# A nanobody against an archaeal ArsR-family regulator

This site on an archaeal ArsR-family transcriptional regulator poses a mixed chemical problem. Its helices present greasy methionine, isoleucine and neighboring phenylalanine side chains among charged and polar groups, with a lysine-bearing loop alongside. A binder has to cover the nonpolar surface without stranding polar groups away from water.

Target sequence: MKVLISTIWKGSAVIQAIKLFSPNKVFFIADEPVEDIRNNSINMIKEIFPNLEYKTVPTKIYDIVGIAKSVMDIIESETGNEIIVHISEGRKTMSLGLLFGAYVKRELVSSAYYITEETNTPIQLPLVKLKLSKQKKGLLQKIDENITSISELAKKLKIKAPTVYVHMKELRDDGFLNKENKLTEIGRIILLNN

Starting nanobody: QVQLQESGGGLVQPGGSLRLSCAASGLTGSIYLMSWYRQAPGKERELVATTLGGTDFTQYADSVKGRFTISRDNAKNTVSLQMNSLKPEDTAVYYCNLLENLGYKLERYWGQGTQVTVSS

All structures and binding effects here come from computation rather than measurement. Numbering is sequential along each chain, not an antibody scheme. Each variant is built on and compared with the reference, the best design so far, and substitutions are always in the nanobody.

Initially, the nanobody's CDR1 meets target Lys10, Ser12 and Met44, and CDR3 also holds Lys10. CDR2 lies across target Ser12, Ile15, Lys19, Ile48 and Phe49, while the framework reaches target Glu47 and Ile48.

## 1. Leu99Tyr

Leu99Tyr is predicted to boost binding greatly. The CDR3 leucine only grazes target Met44, whereas tyrosine packs against it. A longer, flat ring plausibly closes the gap and suits methionine's polarizable sulfur. This variant becomes the reference.

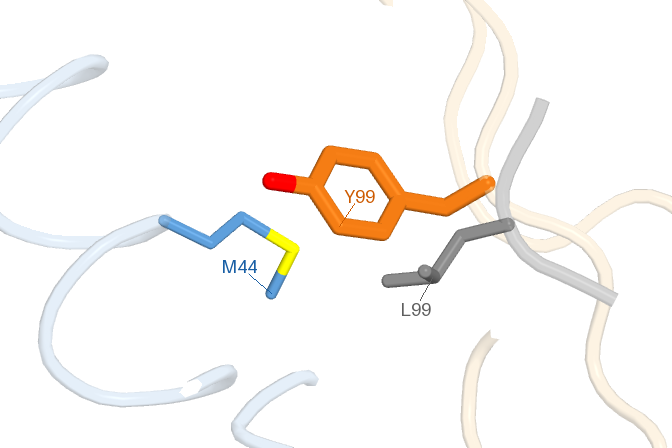
Leu99Tyr beside target Met44, with the old side chain gray, the new one orange and target residues blue. Only one of the repeated predictions is pictured each time, with dashes for its possible hydrogen bonds; a bond that most other predictions lack is treated as absent in the text.

## 2. Thr55Ile and Tyr99Leu

With Thr55Ile and Tyr99Leu, predicted binding is reduced. In CDR2, Ile55 turns a glancing contact into packing on target Ser12, Gln16 and Asn120, and Leu99 still meets Met44. However, the pose shifts, and nanobody Tyr32 loses its hydrogen bonds to the target loop. Giving up the ring at 99 probably contributes, although Ile55 may share the blame.

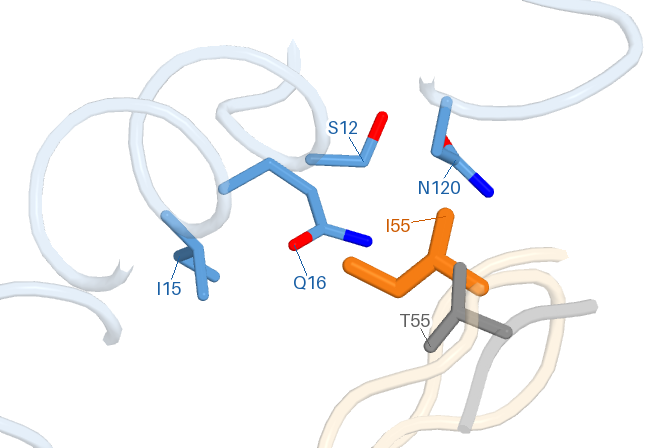
Thr55Ile with target Ser12, Ile15, Gln16 and Asn120.

## 3. Phe57Asn and Tyr104Val

Combining Phe57Asn with Tyr104Val gives a poorer predicted binder. Phe57 in CDR2 covers target Ile15, Ile48, Phe49 and Lys19; asparagine abandons them to hydrogen-bond with Gln16 and Asn120. Position 104 hardly reaches the target either way, so lost nonpolar burial is the likelier cause.

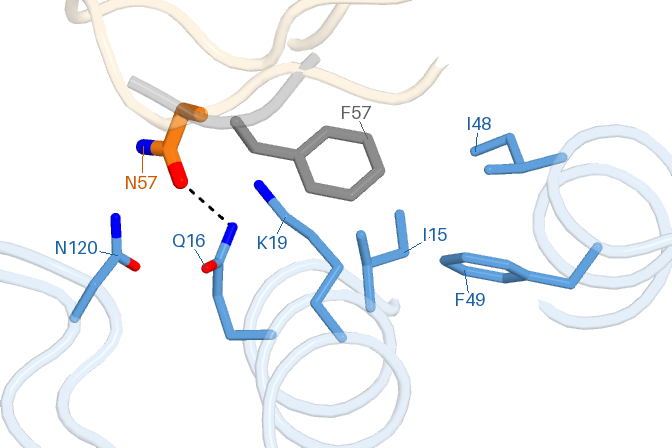
Phe57Asn with target Ile15, Gln16, Lys19, Ile48, Phe49 and Asn120.

## 4. Asn101Asp and Glu107Pro

Asn101Asp and Glu107Pro leave predicted binding essentially unchanged. At CDR3 position 101, a salt bridge to target Lys10 replaces a hydrogen bond, while neither residue at 107 makes a lasting contact. The cost of dehydrating a carboxylate may offset the added attraction. The reference stays.

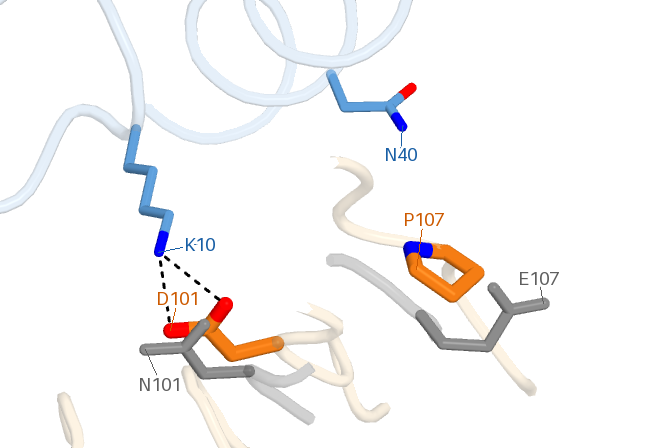
Asn101Asp and Glu107Pro with target Lys10 and Asn40.

## 5. Tyr32Phe and Thr55Ser

The modelled interface improves with Tyr32Phe and Thr55Ser. Phe32 in CDR1 gives up tyrosine's hydrogen bonds to the backbone of target Lys10 and Ser12, but keeps packing on both and on Met44. The ring thus seems to matter more than the hydroxyl. Ser55 remains peripheral, and nearby nanobody Leu52 gains contact with target Gln16. The credit cannot be divided, and both substitutions carry forward.

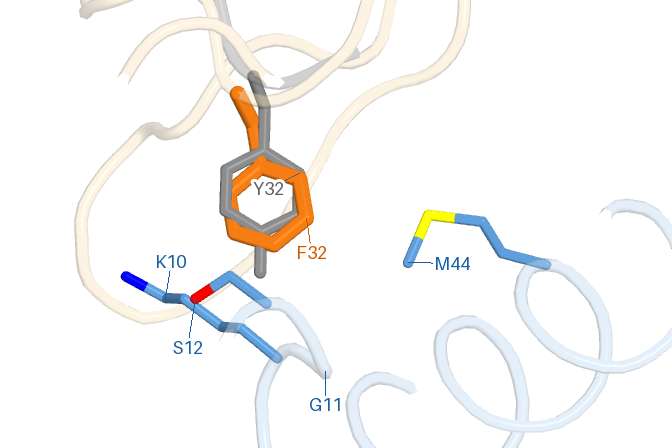
Tyr32Phe with target Lys10, Gly11, Ser12 and Met44.

## 6. Tyr104Asp

Tyr104Asp makes no appreciable difference to predicted binding. Both side chains merely brush target Ile37, so this CDR3 position probably faces mostly water, where a charge is easily accommodated. The reference keeps tyrosine.

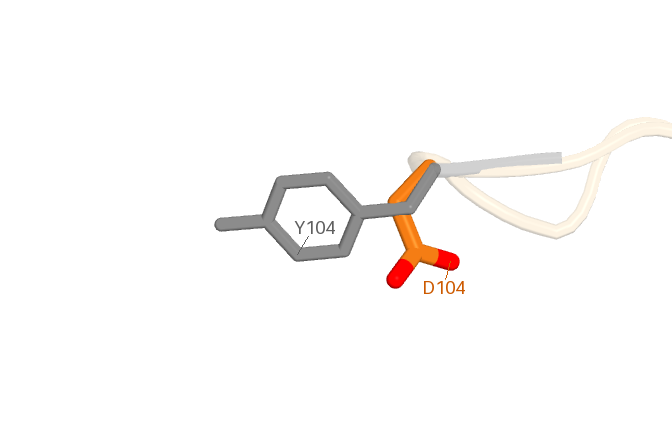
Tyr104Asp, with no target residue close enough to be drawn.

## 7. Thr50Ser and Gly103Pro

Together, Thr50Ser and Gly103Pro are predicted to stabilize the complex. Ser50 in CDR2 draws back from target Ile48, which nanobody Leu33 now packs against. Pro103 loses glycine's backbone hydrogen bond to target Lys10, but the backbone of neighboring Leu102 makes one instead. Proline may also stiffen CDR3 in a useful shape. Neither effect is isolated, and both substitutions enter the reference.

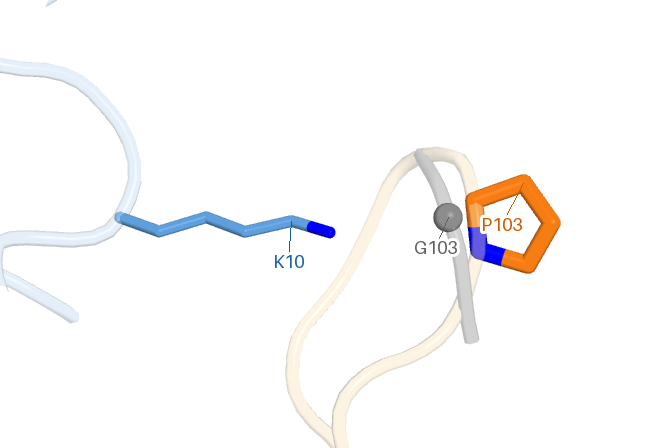
Gly103Pro beside target Lys10.

## 8. Leu52Pro and Ser55Asp

Leu52Pro with Ser55Asp is predicted to diminish binding severely. Leu52 had rested on target Ser12, Ile15 and Gln16, with Ser55 at the rim. The variant cannot be placed reliably, so there are no new contacts to interpret. Proline might distort CDR2, or the new charge might be unwelcome.

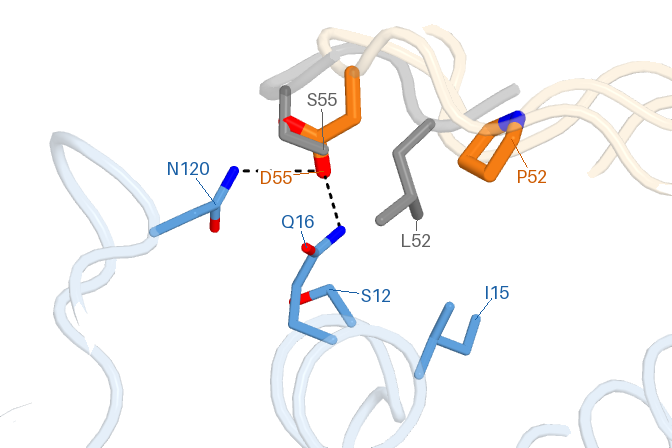
Leu52Pro and Ser55Asp with target Ser12, Ile15, Gln16 and Asn120.

## 9. Phe32Thr and Pro103Trp

Phe32Thr plus Pro103Trp yields a much poorer predicted binder. Thr32 retains target Met44 but no longer reaches Lys10 or Ser12. Trp103, for all its bulk, only skims target Trp9 and Lys10, as proline did, and nanobody Leu106 slips off Lys10. Losing the ring at 32 and freeing CDR3 could both contribute.

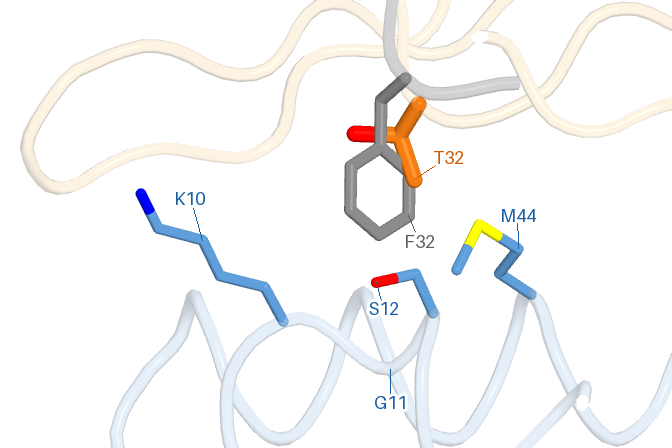
Phe32Thr with target Lys10, Gly11, Ser12 and Met44.

## 10. Leu33Ile and Ser55Ala

After Leu33Ile and Ser55Ala, the modelled interface deteriorates sharply. Leu33 in CDR1 spans target Met44 and Ile48, but isoleucine, branching nearer the backbone, keeps only Ile48. Ala55 stays marginal, while nanobody Leu52 loses target Ser12. Side-chain shape at 33 may be responsible, though these modest changes hardly explain so large a drop.

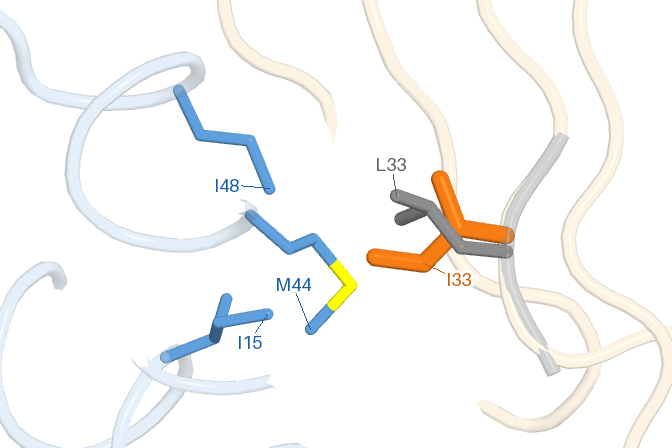
Leu33Ile with target Ile15, Met44 and Ile48.

## 11. Phe57Leu and Tyr104Thr

Predicted binding is reduced by Phe57Leu and Tyr104Thr. Leu57 packs only on target Gln16, leaving the Ile15, Lys19, Ile48 and Phe49 patch. Thr104 remains at the edge, where aspartate was tolerated. This points to position 57, and suggests that hydrophobicity without the ring's breadth is insufficient.

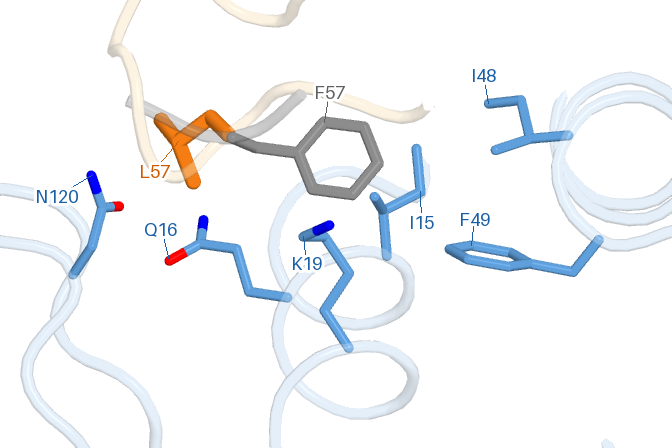
Phe57Leu with target Ile15, Gln16, Lys19, Ile48, Phe49 and Asn120.

## 12. Leu106Trp

Leu106Trp is predicted to destabilize the complex. The CDR3 leucine packs on target Lys10 and Met44. Tryptophan keeps Lys10, adds Ile37 and Asn40, and hydrogen-bonds to Ser41 and the Lys10 backbone, but it loses Met44. Nanobody Leu52 also leaves target Ser12. The new contacts apparently do not repay the disturbed fit.

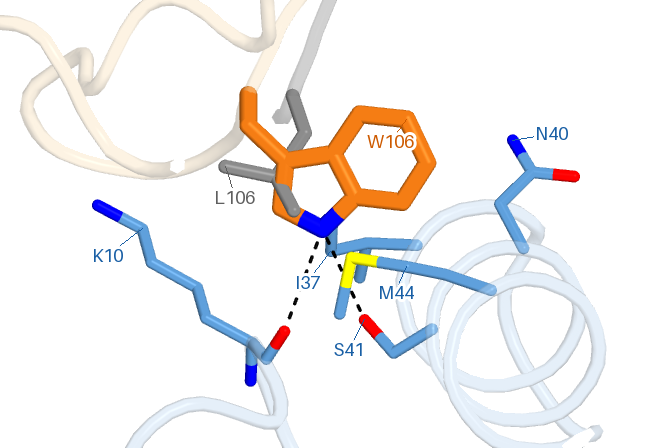
Leu106Trp with target Lys10, Ile37, Asn40, Ser41 and Met44.

## 13. Leu52Val and Leu102Phe

The Leu52Val, Leu102Phe variant is a poorer predicted binder. The shorter Val52 holds target Ile15 but loses Ser12 and Gln16. Phe102 preserves the backbone hydrogen bond to target Lys10, while nanobody Leu106 loses Met44. Reduced reach at 52 is a plausible cause, although a CDR3 adjustment may contribute.

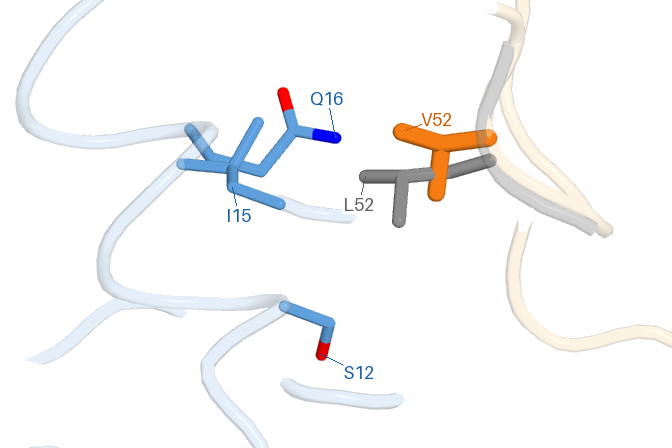
Leu52Val with target Ser12, Ile15 and Gln16.

## 14. Asn101Ile and Leu102Gly

Asn101Ile and Leu102Gly together are predicted to diminish binding greatly. Ile101 touches target Lys10 but cannot replace asparagine's hydrogen bond. Gly102 keeps its backbone bond to that lysine, yet may loosen the loop. Over in CDR2, Leu52 comes off target Ser12, Ile15 and Gln16, suggesting a disturbance well beyond CDR3.

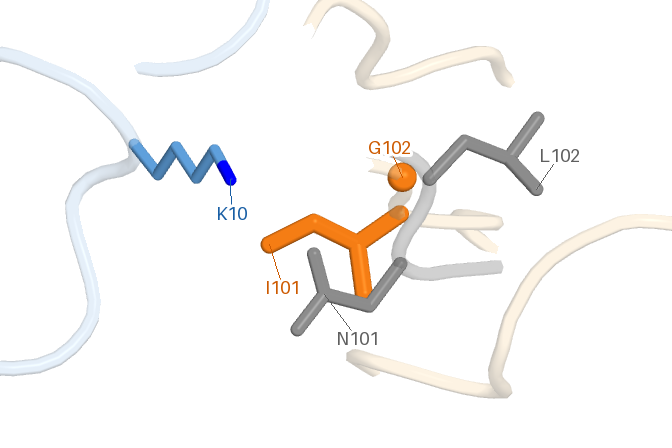
Asn101Ile and Leu102Gly beside target Lys10.

## 15. Phe32Glu and Phe57Val

With Phe32Glu and Phe57Val, the modelled interface deteriorates badly. Glu32 leaves target Lys10, Ser12 and Met44 for Ile15, Ile48 and a salt bridge with Lys19. That patch belonged to Phe57, whose valine replacement makes no stable contact. Removing both rings appears to unseat the nanobody, and the ion pair does not compensate.

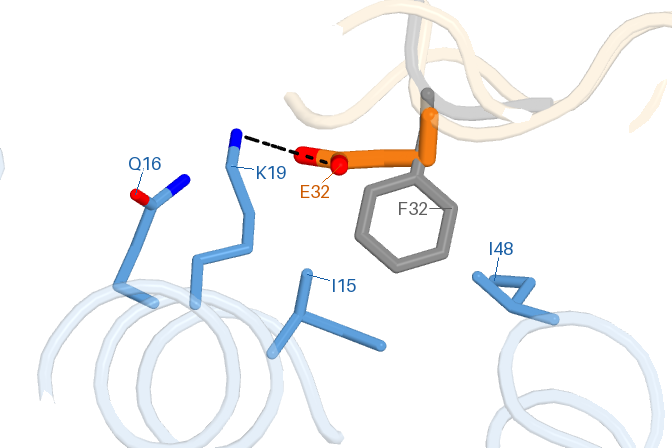
Phe32Glu, with the old binder laid onto the new pose, beside target Ile15, Gln16, Lys19 and Ile48.

## 16. Tyr99Trp and Lys105Arg

Predicted binding is about the same with Tyr99Trp and Lys105Arg. Trp99 keeps target Met44 and adds Asn40, but nanobody Leu106 loses Met44. Arg105, like lysine, only grazes target Lys10 and Ile37. A larger ring seems acceptable without being an advantage, and the reference stands.

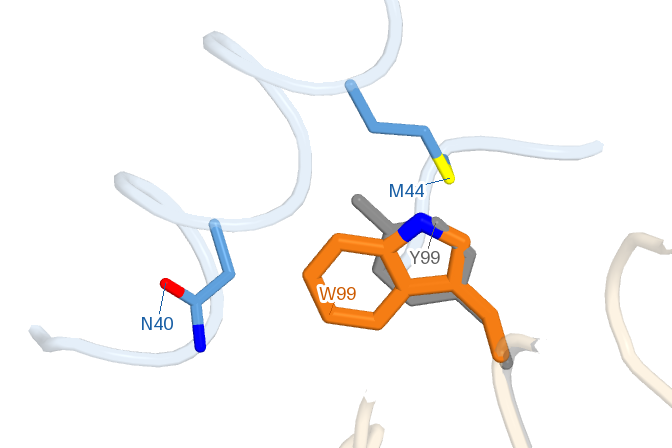
Tyr99Trp with target Asn40 and Met44.

## 17. Gly54Lys

Gly54Lys leaves predicted binding effectively unchanged. This CDR2 position hydrogen-bonds to target Asn120 through its backbone, which lysine preserves, and neighboring Ser55 now packs on Asn120. The lysine side chain presumably points into solvent, and it is not retained.

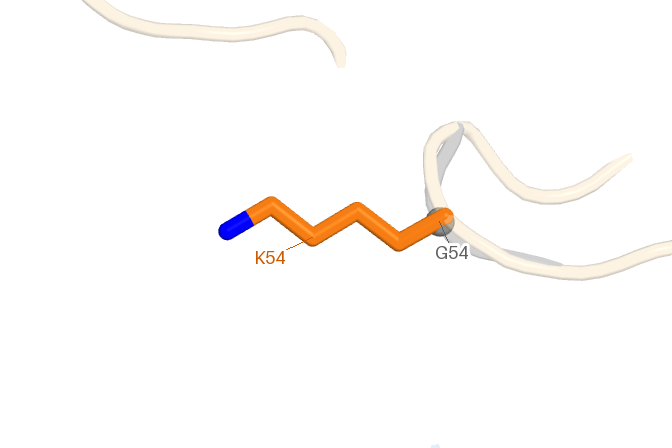
Gly54Lys, with no target residue near enough to be shown.

## The resulting design

The best design is variant 7, carrying Tyr32Phe, Thr50Ser, Thr55Ser, Leu99Tyr and Gly103Pro. It is a far better predicted binder than the starting nanobody, and its interface is modelled with confidence.

Final sequence: QVQLQESGGGLVQPGGSLRLSCAASGLTGSIFLMSWYRQAPGKERELVASTLGGSDFTQYADSVKGRFTISRDNAKNTVSLQMNSLKPEDTAVYYCNLYENLPYKLERYWGQGTQVTVSS

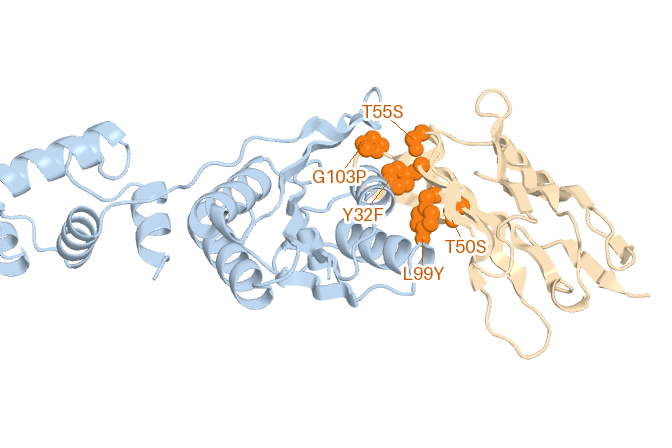
The final complex, with the target pale blue, the binder pale orange and side chains that differ from the start as orange spheres.

## What this target wants

The predictions favor aromatic rings at three nanobody positions: tyrosine, or possibly tryptophan, at 99 against target Met44; phenylalanine at 32 across Lys10, Ser12 and Met44; and phenylalanine at 57 over Ile15, Lys19, Ile48 and Phe49. Leucines at 33, 52 and 106 complete the packing. Only the preferences at 99 and 106 rest on single substitutions; the others are inferred from pairs.

Around this core, the models favor a polar partner for target Lys10 at position 101, either asparagine or aspartate. The final model also pairs nanobody Gln59 with target Lys19, and nanobody Tyr37 and Arg108 with target Glu47, though none of these was varied. Serines at 50 and 55 and proline at 103 belong to favored combinations, while 54 and 104 appear tolerant.

The predictions disfavor trading the rings for smaller or polar side chains, shortening or rebranching the leucines at 33 and 52, and enlarging 106 to tryptophan. Extra hydrogen bonds or salt bridges are a poor bargain in these models when they cost the nonpolar fit.